The binder covers a stretch of target surface that runs from exposed strands and loops onto a helix rich in glutamate. The target is a BlaI/MecI/CopY family transcriptional regulator from Lachnospiraceae, possibly a single domain of it, and the binder is an antibody Fv. All structures and binding effects here come from computation; none has been measured.

Target sequence: MNRKTLSPRQLQVMEILWEAKEGMTASAIVKSSPDLQINTVQASLRSLVAKKYVQVGDIVYSGTVLSRSYIPLVSREEYLEMSCRQLSRLSGPSLVFANFIQAEKNEALLDELEEMIQQRKKELKEGE

Starting heavy and light chains: VH: EVQLLESGGDLIQPGGSLRLSCAASGVFIFIYSMSWVRQAPGKGLEWVSIIDGKGNTEYADSVKGRFTISRDNSKNTLYLQMHSLRAEDTAVYYCARYLPRLGSDVWGKGTTVTVSS VL: DIVMTQSPSFLSASVGDRVTITCRASQGIHYYLAWYQQKPGKAPKLLIQAAITLLSGVPSRFSGSGSGTEFTLTISSLQPEDFATYYCQQVNEYPLTFGQGTKVEIK

Numbering runs sequentially along each chain. Binder residues are labelled heavy or light, and all others belong to the target. At the start, the light chain lies over Gln55, Asp58 and Ile71, while the heavy chain meets Lys21, Leu73 and the helical Glu77, Glu78 and Glu81. Each round makes replacements in the parent, the best design so far, and is compared with it.

## Round 1: light 31 and 52

Light Tyr31 to Gly and light Ile52 to Arg together are predicted to bind better. Removing the ring gives up packing on Gly57 and Asp58 and leaves only a graze of Ile71. The arginine still lies against Gln55 and adds a hydrogen bond to the Val56 backbone, which isoleucine's side chain cannot make. Heavy Arg97 loses its salt bridge to Glu81. Either replacement could be responsible, and both enter the new parent.

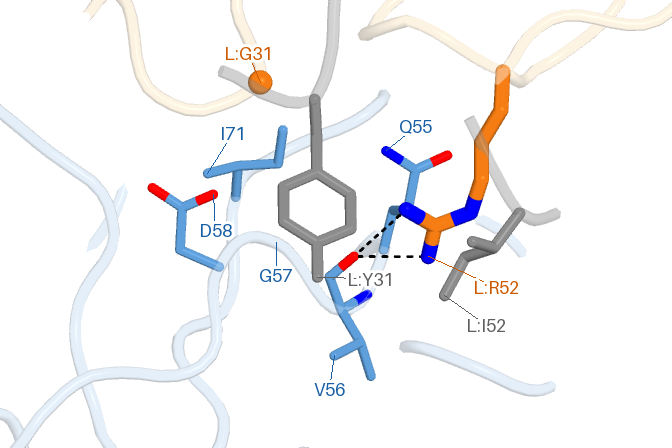
Light Tyr31 to Gly and Ile52 to Arg beside Gln55, Val56 and Asp58, with old side chains gray, new ones orange and target residues blue. Throughout, dashed lines are the polar contacts of just the one model drawn; the description keeps to bonds found in a majority of the models.

## Round 2: light 52 and 53

With light Arg52 to Ile and light Thr53 to Ser, predicted affinity is about the same. The Val56 bond disappears, and serine only brushes Gln55 and Leu73, where threonine made a hydrogen bond and packed, respectively. These contacts seem dispensable, unless the two replacements offset each other. The parent stays.

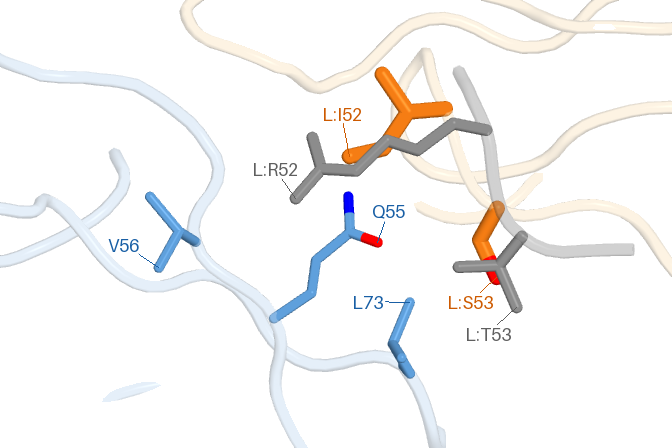
Light Arg52 to Ile and Thr53 to Ser near Gln55, Val56 and Leu73.

## Round 3: heavy 101

Heavy Arg101 to Gly scores level with the parent and is not kept. Arginine bonds to the backbone of Ala20 and Lys21 and rests on Lys21; glycine makes no lasting contact. Exposed hydrogen bonds compete with water and may be worth little, or new packing by heavy Leu102 on Ser75 and light Tyr32 on Pro72 may compensate.

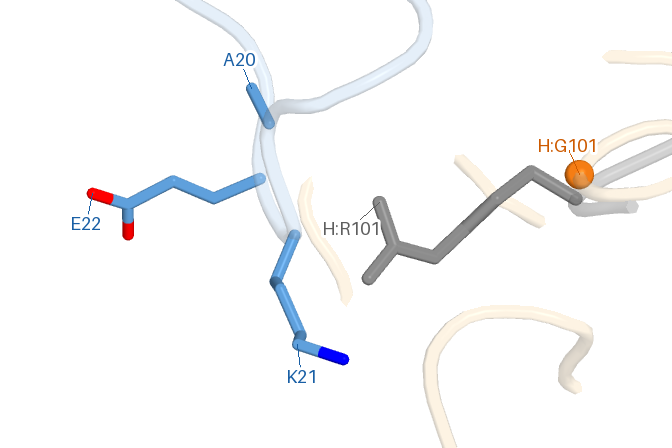
Heavy Arg101 to Gly beside Ala20, Lys21 and Glu22.

## Round 4: heavy 102 and light 52

Heavy Leu102 to Tyr, paired with light Arg52 to Lys, scores far below the parent and is dropped. The parent's leucine sits on Leu73 and Val74, and its arginine reaches Gln55 and Val56. The variant has no reliable placement on the target, so crowding by tyrosine is only a guess.

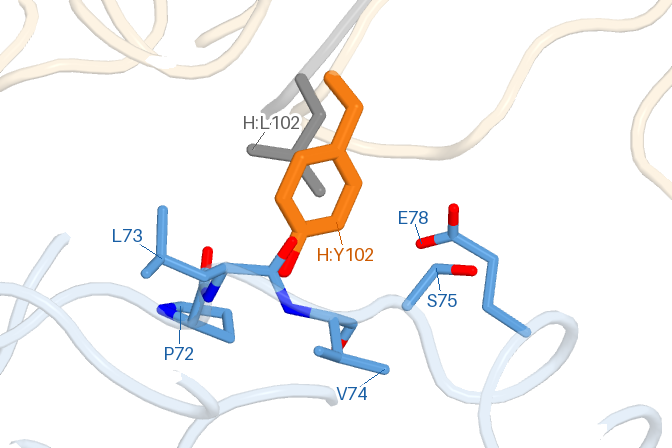
Heavy Leu102 to Tyr near Leu73, Val74 and Ser75.

## Round 5: heavy 31 and 102

Combining heavy Ile31 to Tyr with heavy Leu102 to Phe underperforms in silico. The binder shifts: tyrosine trades isoleucine's packing on Glu77 for contacts with Glu112 and Met116, and phenylalanine spreads from Pro72 to Ser75. Meanwhile heavy Tyr32 stops packing on Glu78 and Glu81. The added bulk may pull the binder off a better seat, though neither ring can be singled out. The parent remains.

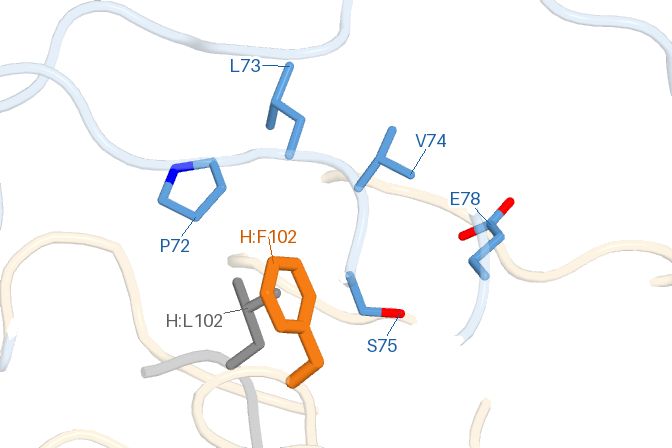
Heavy Leu102 to Phe against Pro72, Leu73, Val74 and Ser75.

## Round 6: heavy 102

Heavy Leu102 to Ile leaves predicted affinity essentially unchanged, so leucine stays. Contact slides from Leu73 and Val74 to Val74 and Ser75, and light Gln49 gains a bond to the Leu73 backbone. This patch apparently accepts either shape of medium-sized aliphatic side chain.

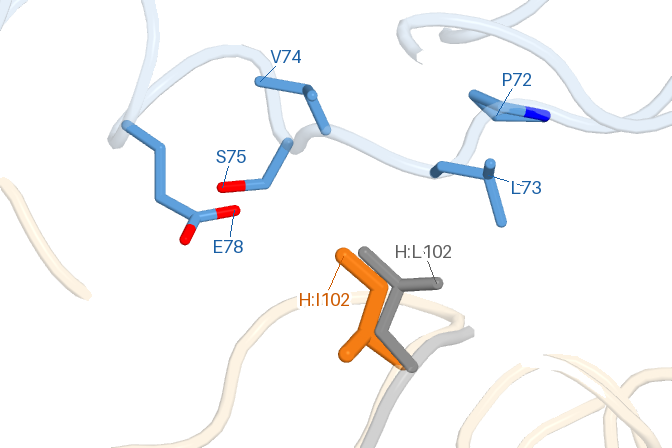
Heavy Leu102 to Ile beside Leu73, Val74 and Ser75.

## Round 7: light 31

Light Gly31 to Arg is predicted to bind worse. Where glycine hardly reaches Ile71, arginine packs on it and Gly57, bonds to the Gly57 backbone and forms a salt bridge with Asp58. However, light Ala50 loses its backbone bond to Gln55, and light Arg52 its packing there. Accommodating the long side chain may cost more than an exposed salt bridge returns. Glycine is retained.

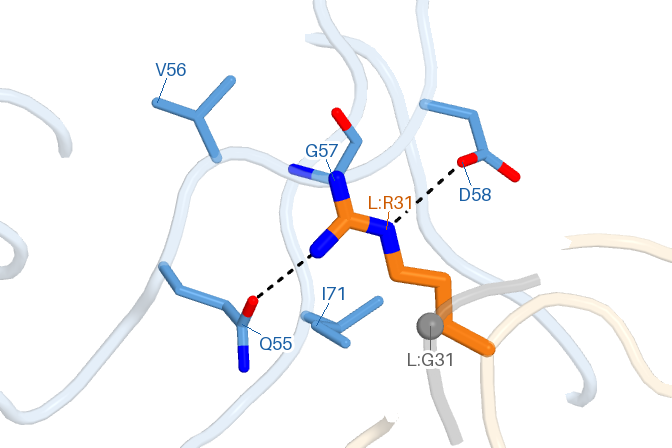
Light Gly31 to Arg near Gly57, Asp58 and Ile71.

## Round 8: light 30 and 52

Predicted affinity is lower for light His30 to Tyr with light Arg52 to His, and neither is kept. Tyrosine repeats histidine's packing and hydrogen bond with Glu22. The new histidine bonds to Gln55 in place of the Val56 backbone, and heavy Tyr32 leaves Glu78. Round 6 lost that last contact without penalty, so the contacts offer no clear explanation.

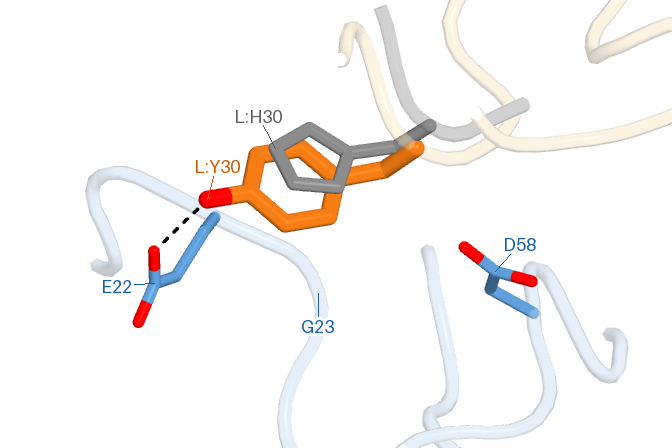
Light His30 to Tyr near Glu22, Gly23 and Asp58.

## Round 9: heavy 104 and light 31

Heavy Ser104 to Thr with light Gly31 to Gln outperforms the parent in silico. Glutamine fills the space glycine left, packing on Ile71 and hydrogen bonding to Asp58 without the losses at Gln55 seen with arginine. Neither serine nor threonine holds a contact with the target, but neighbouring heavy Leu102 gains Ser75, so threonine may help by shaping the loop. The credit cannot be divided, and the pair is carried forward.

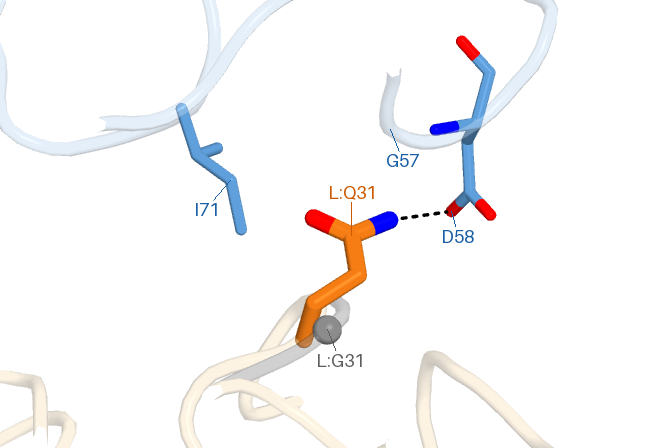
Light Gly31 to Gln beside Gly57, Asp58 and Ile71.

## Round 10: light 32 and 50

Light Tyr32 to Arg plus light Ala50 to Tyr is predicted to bind far worse and is discarded. In the parent, the ring lies against Glu22 and Ile71, and alanine's backbone bonds to Gln55. The variant finds no dependable binding position. Losing one ring or making room for the other could each be the cause.

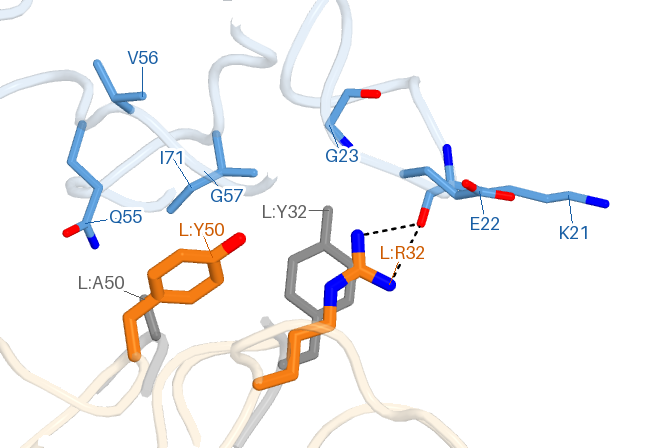
Light Tyr32 to Arg and Ala50 to Tyr near Glu22, Gln55 and Ile71.

## Round 11: heavy 30 and 32

Heavy Phe30 to Val and heavy Tyr32 to Glu score far below the parent, which stands. The phenylalanine had rested on Met116, while the tyrosine packed along Glu77, Glu78 and Glu81 and hydrogen bonded to Glu81. No trustworthy complex emerges, but a carboxylate among three glutamates would plausibly be repelled.

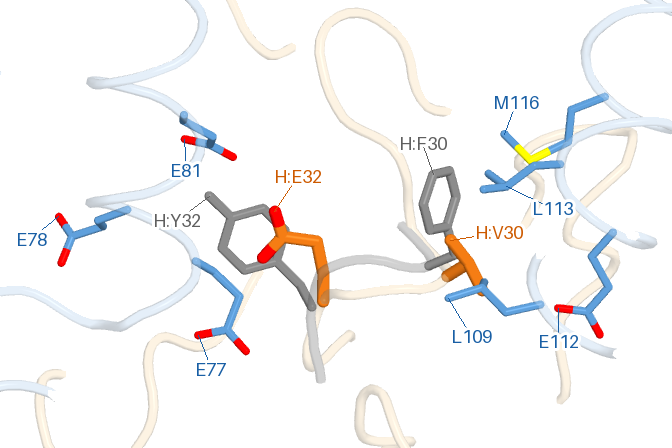
Heavy Phe30 to Val and Tyr32 to Glu near Glu77, Glu78, Glu81 and Met116.

## Round 12: heavy 32

Predicted affinity is far lower with heavy Tyr32 to Asp alone. The ring's packing and hydrogen bond vanish, and a negative charge sits close to Glu81. A restored salt bridge from heavy Arg97 to Glu81 does not rescue it. Lost packing and repulsion probably both contribute, and the glutamate in round 11 may have suffered likewise. Tyrosine stays.

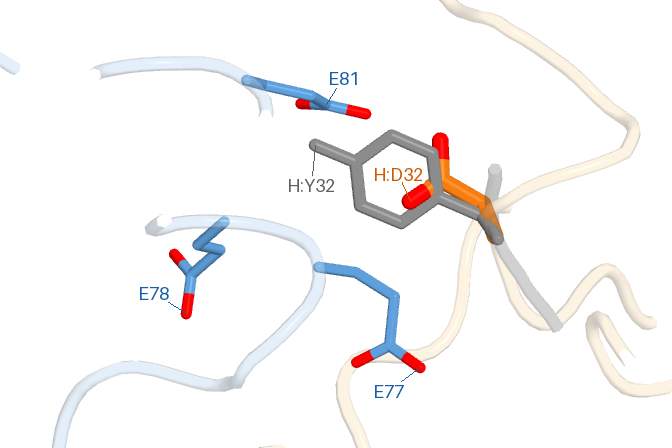
Heavy Tyr32 to Asp facing Glu77, Glu78 and Glu81.

## Round 13: heavy 26 and light 53

Heavy Gly26 to Tyr with light Thr53 to Trp underperforms in silico and is set aside. Glycine just grazes Arg85, and tyrosine finds no stable partner. Tryptophan packs on Lys52 and Leu73 but loses threonine's bond to Gln55. Serine lost that bond harmlessly in round 2, so bulk at either position is the likelier problem.

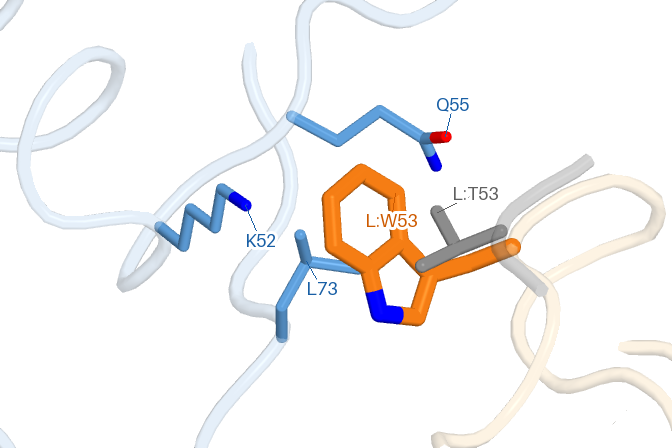
Light Thr53 to Trp near the target's Lys52, Gln55 and Leu73.

## Round 14: light 50 and 52

The design with light Ala50 to Leu and light Arg52 to His scores below the parent. Leucine packs on Gln55, Ile71 and Leu73, but the backbone bond to Gln55 goes, as do the bonds from light Arg52 to Val56 and light Gln31 to Asp58. Leucine may wedge the chains away from the strand, although histidine also featured in round 8's decline. Neither is adopted.

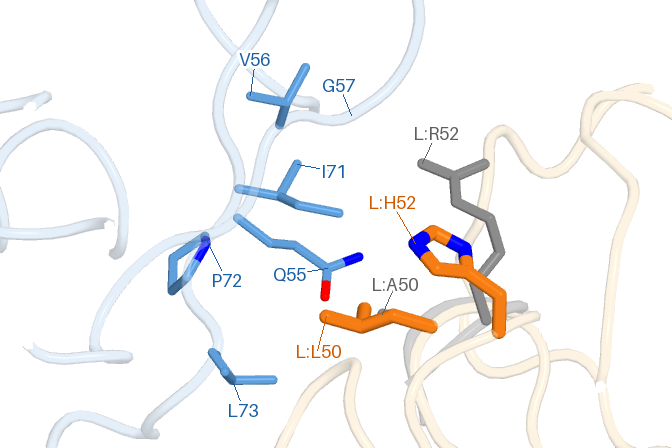
Light Ala50 to Leu and Arg52 to His near Gln55, Val56, Ile71 and Leu73.

## Round 15: light 32

Light Tyr32 to Phe is predicted to bind about as well as the parent, which is kept. Both rings pack on Glu22 and Ile71, suggesting that the hydroxyl adds little here.

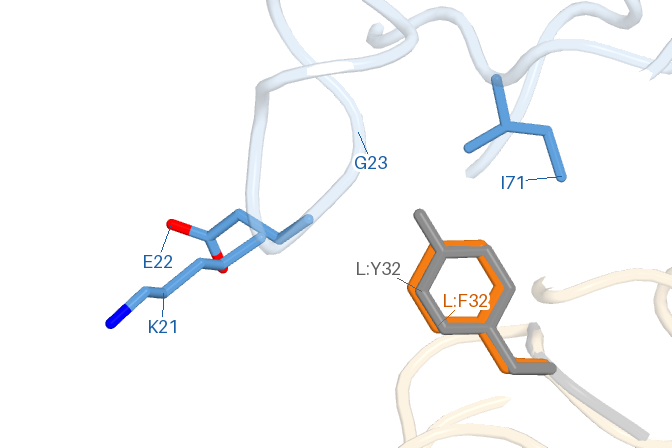
Light Tyr32 to Phe beside Glu22 and Ile71.

## Round 16: heavy 32 and light 31

Heavy Tyr32 to His together with light Gln31 to Lys is predicted to bind far worse. Histidine keeps Glu77 and Glu81 but loses Glu78 and the hydrogen bond. Lysine forms a salt bridge with Asp58 but gives up Ile71. Both echo earlier setbacks, one from removing this tyrosine and one from placing a positive charge here, so either may contribute. The parent is unchanged.

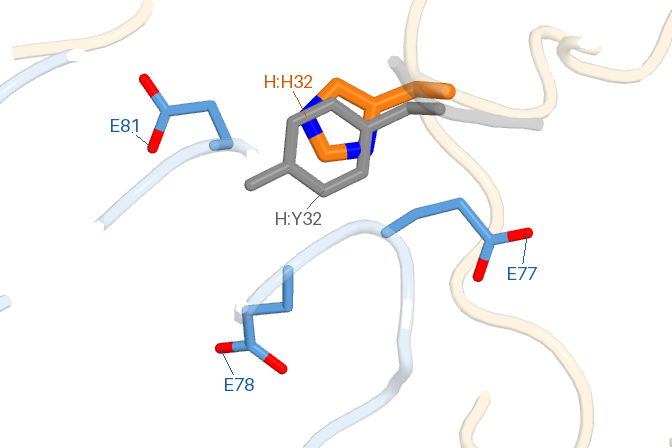
Heavy Tyr32 to His against Glu77, Glu78 and Glu81.

## Round 17: heavy 27

Heavy Val27 to Arg scores above the parent and is kept. Valine only skims Glu81, whereas arginine reaches along the helix to hydrogen bond with Ser88. Heavy Phe28 now packs on Glu81, Cys84 and Arg85, while heavy Phe30 leaves Met116. The gain may owe as much to this reseated loop as to the new bond.

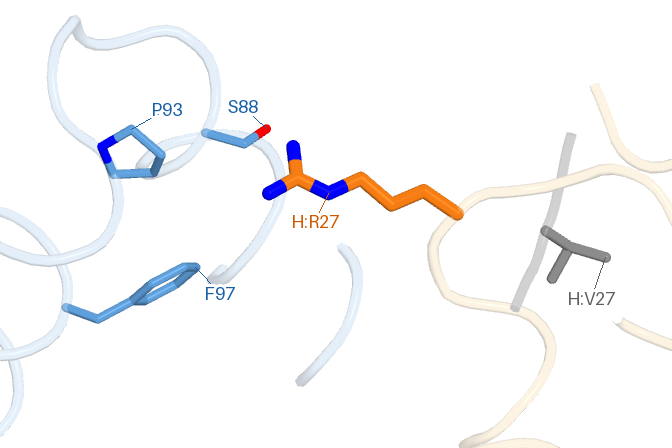
Heavy Val27 to Arg near Ser88, Pro93 and Phe97, with the old binder laid onto the new pose.

## What this target wants

The best design carries heavy Arg27 and Thr104 with light Gln31 and Arg52. It is predicted to bind far better than the start, and its modelled interface is moderately confident.

Final sequences: VH: EVQLLESGGDLIQPGGSLRLSCAASGRFIFIYSMSWVRQAPGKGLEWVSIIDGKGNTEYADSVKGRFTISRDNSKNTLYLQMHSLRAEDTAVYYCARYLPRLGTDVWGKGTTVTVSS VL: DIVMTQSPSFLSASVGDRVTITCRASQGIHQYLAWYQQKPGKAPKLLIQAARTLLSGVPSRFSGSGSGTEFTLTISSLQPEDFATYYCQQVNEYPLTFGQGTKVEIK

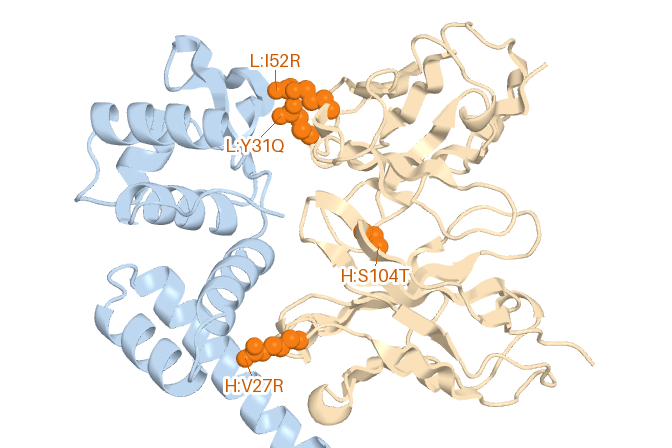
The final complex, with the target pale blue, the binder pale orange and side chains that differ from the start as orange spheres.

The predictions favor a heavy chain seated along the helix, with Tyr32 across the glutamates, Arg27 reaching Ser88 and Phe28 packed alongside. Heavy 102 suits leucine or isoleucine near Val74. On the light chain, they favor a ring at 32, small residues at 50 and 53, and neutral glutamine at 31, which ends up packed on Gly57 and Ile71 without its Asp58 bond. Light Arg52 bonds to the Val56 backbone, though its own benefit is unproven, and heavy Arg101 appears optional.

Above all, the predictions argue against an acid at heavy 32. They also discourage a positive charge at light 31, even with Asp58 in reach. More tentatively, since these were tried only in pairs, they disfavor rings at heavy 102, histidine at light 52 and added bulk at light 50 or 53.